Nanobody variants against the CUB domain of mouse Kremen protein 2

Target, the CUB domain of mouse Kremen protein 2: CQGNWSAPQGVIYSPDFPDEYGPDRNCSWVLGQLGAVLELTFRLFELADSRDRLELRDVSSGNLLRAFDGAHPPPPGPLRLRTAALLLTFRSDARGHAQGFALTYRGL

Starting nanobody, numbered sequentially along the chain: EVQLLESGGGEVQPGGSLRLSCAASGFTSSTILMSWYRQAPGKQREWVSTIIGSGTTLYAESVKGRFTISRDNAKNTLYLQMSSLRAEDTAVYYCATLLEIRRGGRDYSEMYWGQGTLVTVKP

Backbone model:
């Protein structure tokens, strides 16, 4: 699963959403180039364990901005990230399955 | 050990083309992204282009439509095809890769850099 999103706002879903994601997923989405700040809000986040992980990375620097897993979910409310282009990567291991995530984003 | 070696730089006339290569070794998997950056004399290093593991490509606005990033996974080589070159494209061009490294059952990421190759666009 993969995507390249240039709309100023939208929704990103985990694989197979609203069904559970399965094992051994390796997904990536690129949100860019959407100004200087991206605002993300997780509407749902349910990953099976700490080995199933969503990473948020600034494309320009390659820096990891935030990472979430089954043991460390995102906080409620919007996240504001200083990035013009965001790479989201989702990976699940051989036993990974759960409902996954849905997030909304907008460029500021 | 991870090594990145750029080649293909040189002098070119305005409007000309060059193809940069970056031969990568010391790893065969777990690449999150590969990127080109550049640094002109007296300026900070700036991002040029990225290709991620899925094959999706991104470009800085200043090079969009003129540069094409690509990757040959069999050769483990990153390319930057530059066309319609301008004087402001003169810089040392660096290859970089972000690798996922698994240590102790946890994933880490680490950025590796090449030595750079000089591109000069004559005035």

All structures and binding outcomes described here were computed, not measured.

With Glu100Tyr in CDR3, the binder was predicted to bind about as well as the starting design, which remained the reference. Tyrosine still lay against target Arg91 but could not keep the glutamate's salt bridge to it. The pose shifted, separating binder Tyr37 from target Ser60 and binder Thr50 from target Val59. The contacts did not explain why these losses were tolerated.

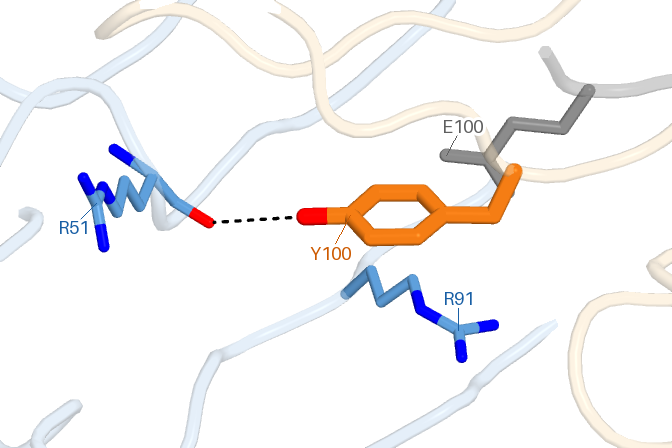
Glu100Tyr near target Arg51 and Arg91, with the old side chain gray, the new one orange and target residues blue. Here and below, any dashes link polar atoms that lie close in one sampled model; the description keeps to bonds found in a majority of the models.

The predicted effect of Ser54His, Thr56Tyr and Tyr59Gln, all in CDR2, was an improvement, and this variant became the reference. His54 kept the serine's contact with target Gln2 and added hydrogen bonds to Asn4 and Ser28. Tyr56 reached target Val30 as well as Asn4, while Gln59 preserved a backbone hydrogen bond to target Gln33. The larger rings probably covered the target's strands better, although no mutation could be credited individually.

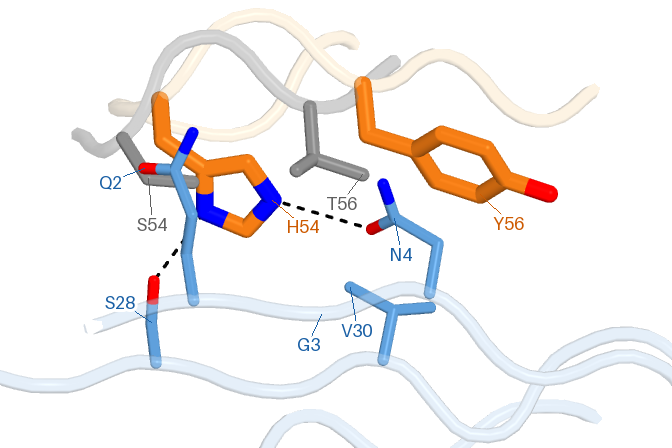
Ser54His and Thr56Tyr beside target Gln2, Asn4, Ser28 and Val30.

Carrying Met34Gln in CDR1, the binder formed a stronger modelled interaction than the reference, and the mutation was kept. Neither methionine nor glutamine touched the target consistently, so the contacts left this gain unexplained.

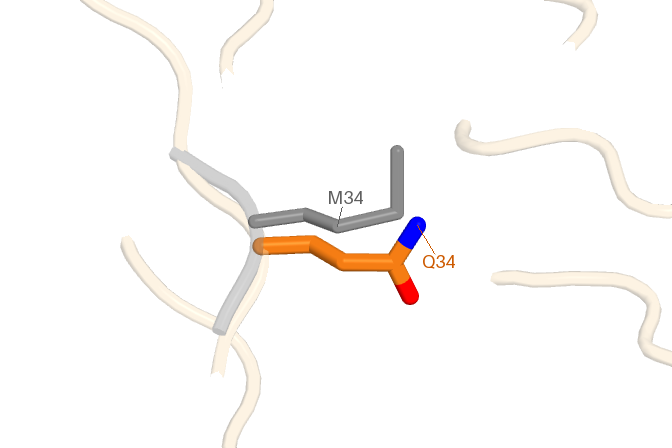
Met34Gln, with no target residue close enough to draw.

After His54Asn and Leu58Val in CDR2 and Leu98Tyr in CDR3, predicted affinity was far lower. Asn54 retained target Gln2 but lost the histidine's hydrogen bonds to Asn4 and Ser28. Val58 exchanged target Val30 for Val59, and Tyr98 only grazed target Arg57, where leucine had rested. Any of these changes could have contributed.

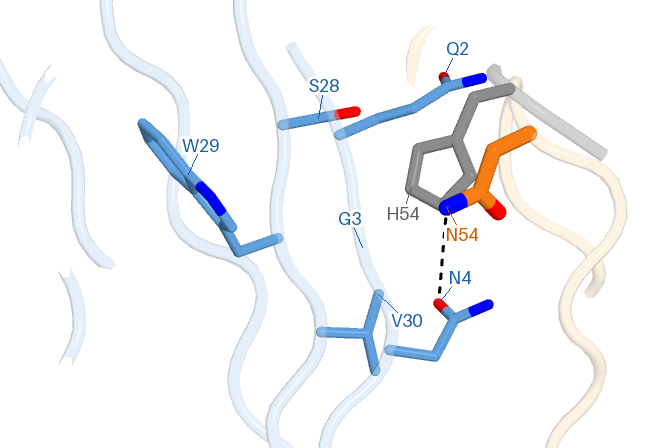
His54Asn beside target Gln2, Asn4 and Ser28.

With Ile32Leu, Ile52Glu and Leu98Asp, one in each CDR, the binder was expected to bind far worse and could not be placed reliably. In the reference, Ile52 sat against target Val30, Val59 and Leu87, while binder Ile32 and Leu98 met target Arg57. Burying a glutamate in that hydrophobic patch was a plausible cause, though it was not tested alone.

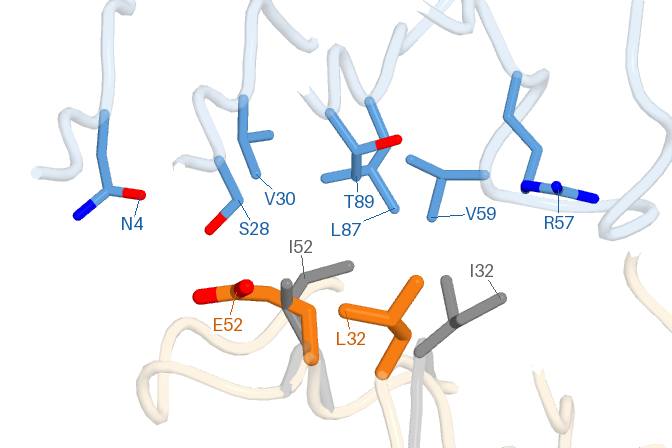
Ile52Glu and Ile32Leu, laid onto the reference pose, near target Val30, Arg57, Val59 and Leu87.

The computed effect of Tyr56Phe in CDR2 was a reduction in binding. The ring still covered target Asn4 and Val30, but nearby binder His54 lost its hydrogen bonds to target Asn4 and Ser28. Since only a hydroxyl was removed, that group may have helped organize this polar part of the interface.

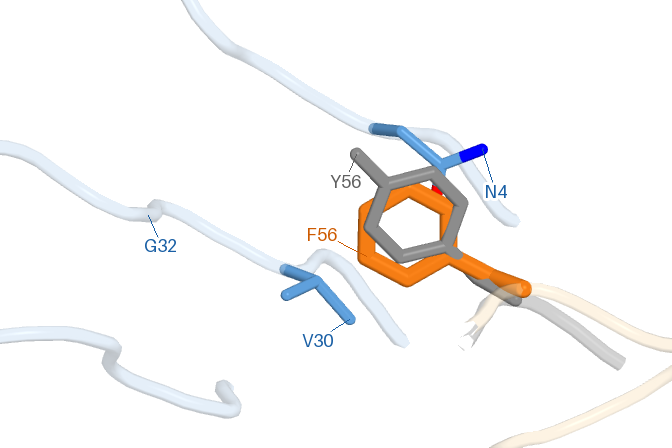
Tyr56Phe beside target Asn4, Val30 and Gly32.

Carrying Ile52Val in CDR2, the binder made a stronger predicted interaction and became the new reference. Valine, one carbon smaller, gave up target Val59 but held Val30 and Leu87, and binder His54 gained contact with target Trp29. Trimming the side chain may have let the loop settle closer to the strands.

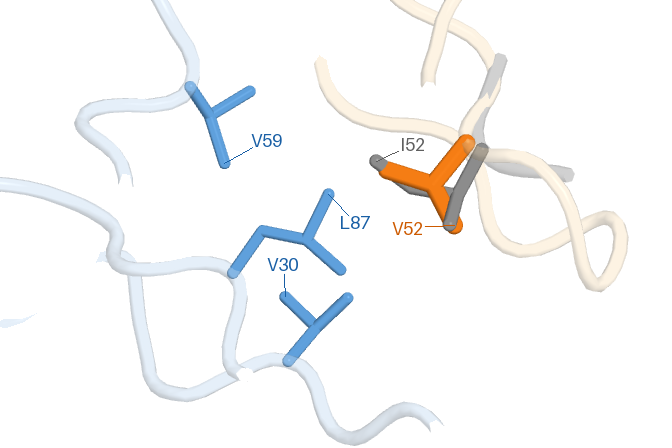
Ile52Val among target Val30, Val59 and Leu87.

After Val52Trp, modelled affinity was far lower, and no dependable pose emerged. The space that valine occupied against target Val30 and Leu87 was probably too tight for an indole ring, however hydrophobic.

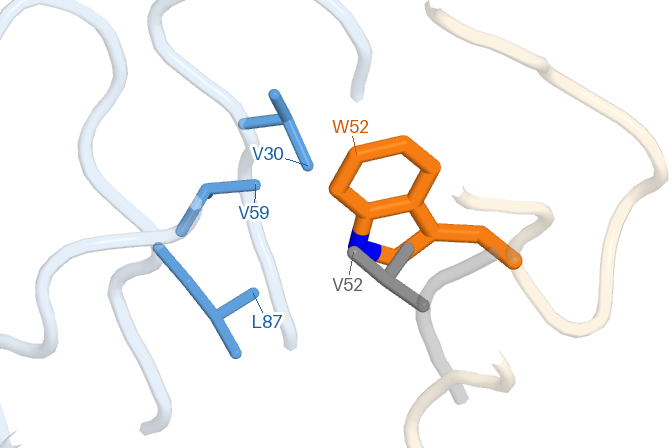
Val52Trp among target Val30, Val59 and Leu87.

With Val52Leu, the binder was predicted to bind much worse than the reference. Leucine touched the same target residues, Val30 and Leu87, but binder His54 no longer nestled against target Ser28 and Trp29. Leucine branches farther from the backbone than valine or isoleucine, so its shape may have nudged the loop outward.

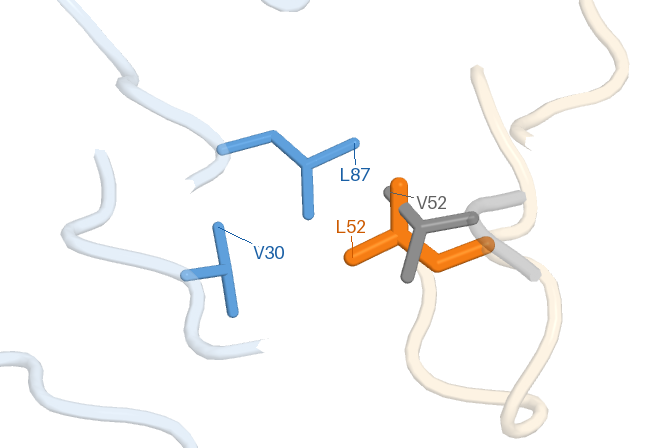
Val52Leu beside target Val30 and Leu87.

The modelled effect of His54Asp and Tyr56Thr in CDR2, with Asp107Ser in CDR3, was a large reduction in binding, and the pose was uncertain. The mutations removed the rings that had covered the target around Asn4, Ser28 and Val30, along with the salt bridge from binder Asp107 to target Arg91. Their separate costs could not be distinguished.

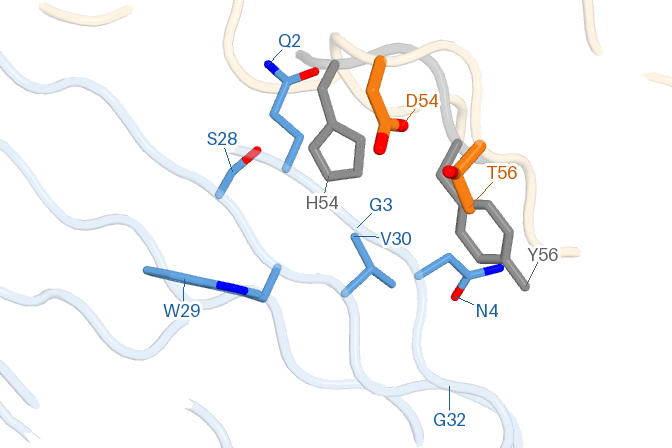
His54Asp and Tyr56Thr near target Gln2, Asn4, Ser28 and Val30.

Carrying Thr50Val and Tyr56Asn in CDR2 and Asp107Tyr in CDR3, the binder formed a far weaker computed interaction. In a shifted pose, Val50 lost the threonine's contact with target Val59, and Asn56 left target Val30 and only skimmed Gln2 through Asn4. Tyr107 leaned on target Arg91 without the former salt bridge, and its new backbone hydrogen bond to target Arg53 apparently did not compensate.

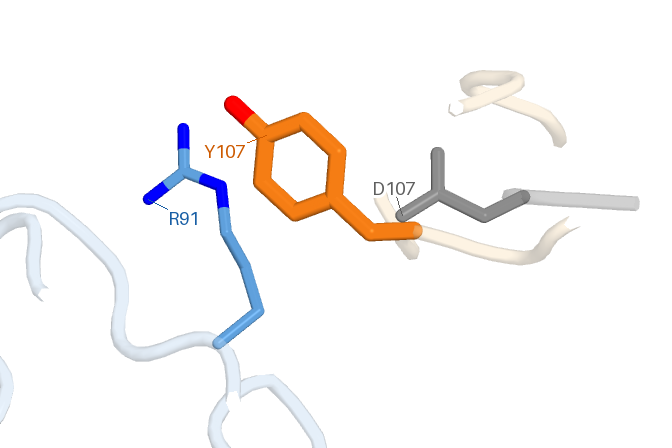
Asp107Tyr beside target Arg91.

After His54Asp, Tyr56Ile and Asp107Thr, expected affinity was much lower. Ile56 still reached target Asn4 and Val30, but Asp54 replaced the histidine's network with just a backbone hydrogen bond to target Gln2. Thr107 lost the salt bridge to target Arg91, which now lay near binder Arg102, so attraction there may have given way to repulsion.

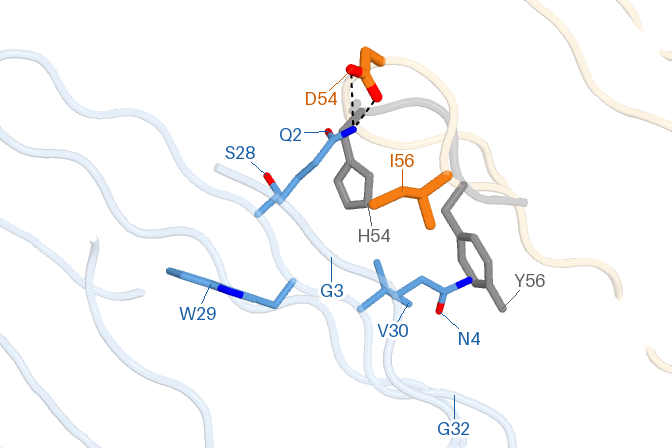
His54Asp and Tyr56Ile near target Gln2, Asn4, Ser28 and Val30.

With Ile32Tyr, Tyr56Asp and Met111Asn, spread across the CDRs, the binder was predicted to bind far worse and had no trustworthy placement. Ile32 had rested on target Arg57 and binder Tyr56 on target Asn4 and Val30, whereas binder Met111 had merely brushed target Ser61 and Gly62. Replacing the tyrosine ring with a charge next to a hydrophobic residue was one possible cause.

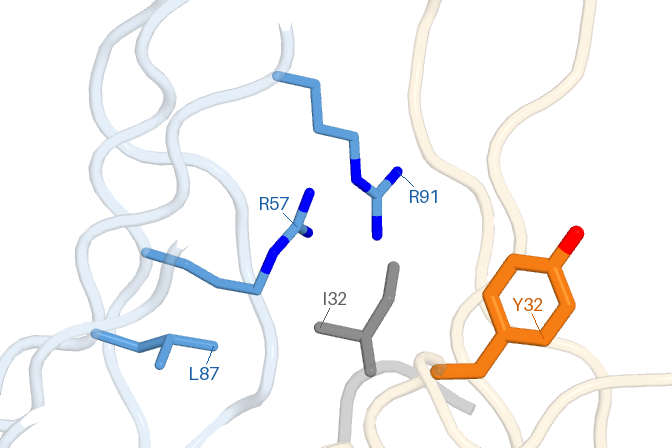
Ile32Tyr near target Arg57, Leu87 and Arg91.

Judged against the reference, the predicted effect of His54Ser, Tyr56Pro and Leu98Ile was a steep reduction in binding. Pro56 and Ile98 kept their predecessors' partners, but Ser54 lost the hydrogen bonds to target Asn4 and Ser28 and hardly reached Gln2. Binder Ile32 also left target Arg57. Serine was probably too short to span the strands, and proline may have strained CDR2.

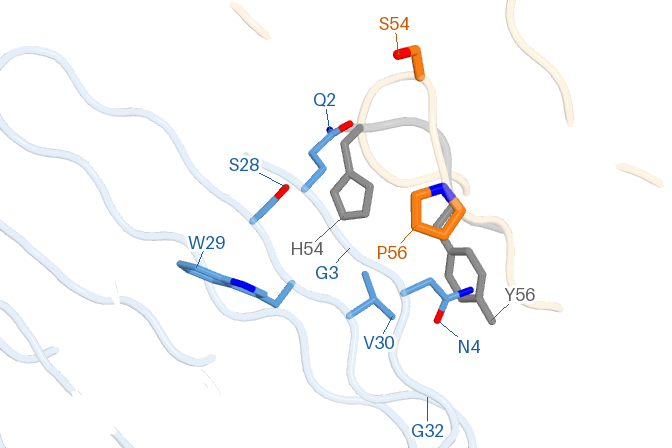
His54Ser and Tyr56Pro near target Gln2, Asn4, Ser28 and Val30.

Carrying Leu33His in CDR1 with His54Leu and Tyr56Ala in CDR2, the binder made a much weaker modelled interaction. The pose moved, and His33 settled on target Leu87, which leucine had only brushed. Leu54 and Ala56, lacking rings and side-chain hydrogen bonding, were left with faint contact to target Gln2. That loss likely outweighed the CDR1 gain.

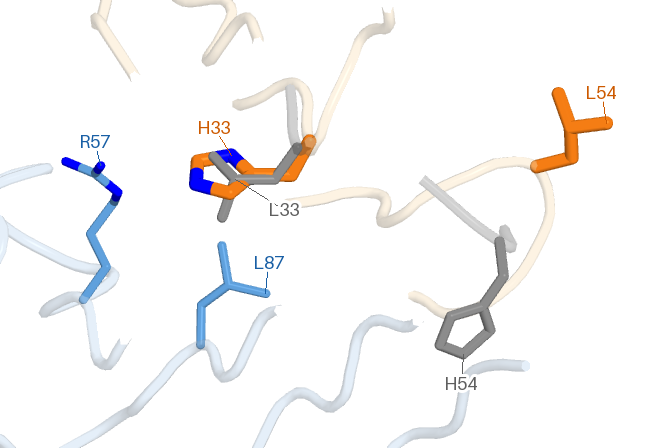
His54Leu and Leu33His, with the reference laid onto the variant's pose and target Arg57 and Leu87 drawn.

After His54Ser in CDR2 and Glu100Gln and Asp107Ser in CDR3, computed affinity was far lower, and the binding mode was unresolved. Both acidic residues had formed salt bridges with target Arg91, which neutral replacements could not do. Losing the histidine as well presumably weakened separate parts of the interface at once.

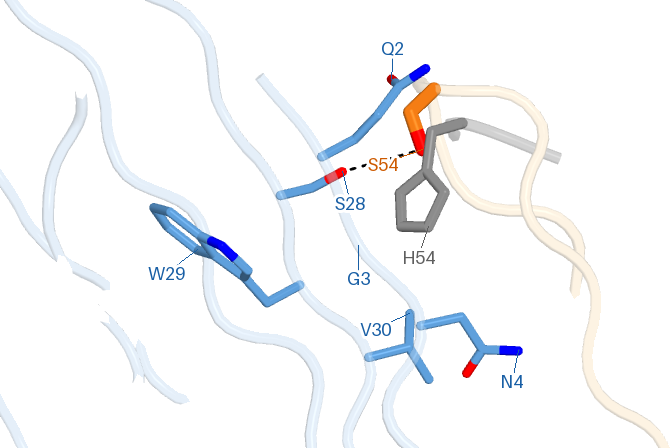
His54Ser beside target Gln2, Asn4, Ser28 and Trp29.

With Leu33Phe, Tyr56Phe and Ser109Arg, the binder was expected to bind much worse. Phe33 made firmer contact than leucine with target Arg57, Gly62 and Leu87, but binder Ile32 and Val52 lost target Arg57 and Leu87, respectively. Phe56 kept the tyrosine's partners. In CDR3, Arg109 traded the serine's hydrogen bond to target Arg57 for one to Thr89 and a salt bridge with Glu55, while approaching the target's positive Arg57 and Arg91. Crowding and repulsion may both have contributed.

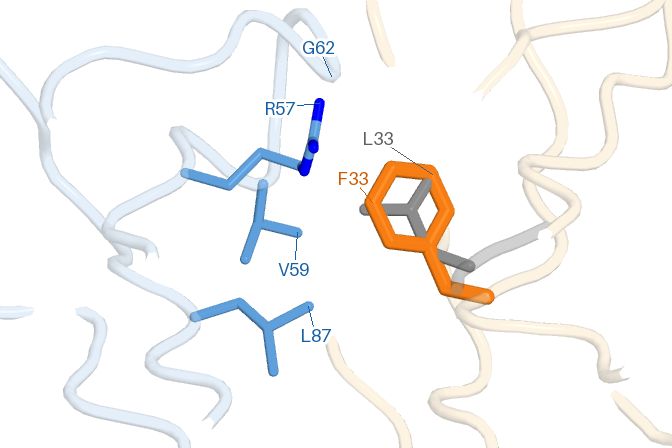
Leu33Phe among target Arg57, Val59, Gly62 and Leu87.

The computed effect of Leu33Phe, Tyr56Asp and Glu100Asp was a large reduction in binding. Phe33 rested on target Gly62, and binder Asp100 preserved the salt bridge to target Arg91. Asp56, however, lost target Asn4 and Val30 and scarcely met Gly3, while binder His54 lost its hydrogen bond to target Asn4. The contacts pointed toward position 56 without isolating it.

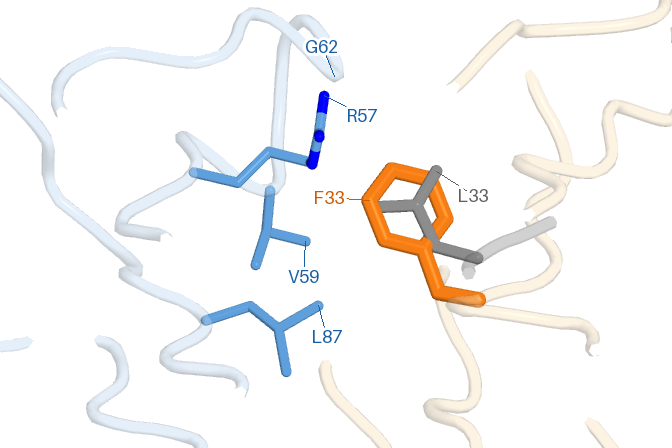
Leu33Phe near target Arg57, Val59, Gly62 and Leu87.

The best design overall carried Met34Gln, Ile52Val, Ser54His, Thr56Tyr and Tyr59Gln, and was predicted to bind far better than the start, with a confidently modelled interface. Its sequence was: EVQLLESGGGEVQPGGSLRLSCAASGFTSSTILQSWYRQAPGKQREWVSTIVGHGYTLQAESVKGRFTISRDNAKNTLYLQMSSLRAEDTAVYYCATLLEIRRGGRDYSEMYWGQGTLVTVKP

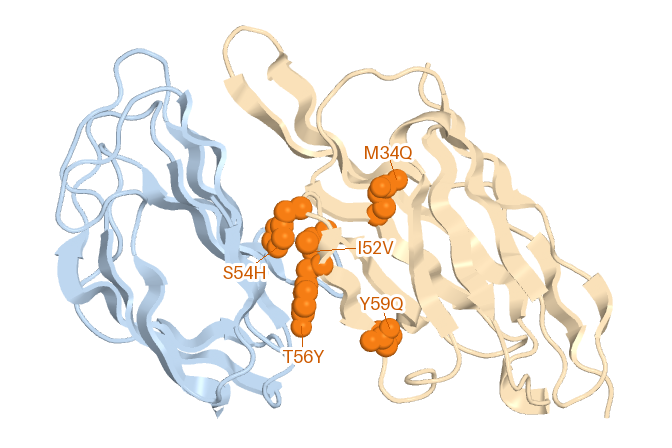
The final complex, with the target pale blue, the binder pale orange and side chains that differ from the start as orange spheres.

The predictions favored a binder whose CDR2 fitted closely against the target's strands: a small, beta-branched valine at 52 on target Val30 and Leu87, a histidine at 54 hydrogen bonding to target Asn4 and Ser28, and a tyrosine at 56, hydroxyl included, over target Asn4 and Val30. Glutamine was preferred to methionine at binder position 34, for unclear reasons. Less directly tested support came from aliphatic Ile32 and Leu98 and small, polar Ser109 around target Arg57, and from framework Tyr37 and Trp47 on target Ser60. Acidic binder residues at 100 and 107 paired with target Arg91, although Glu100 was replaceable in the starting design. The predictions disfavored leucine or tryptophan at 52 and phenylalanine at 56, as well as combinations that removed the rings at 54 or 56, put acids against the hydrophobic patch, or brought positive charge near the target's arginines.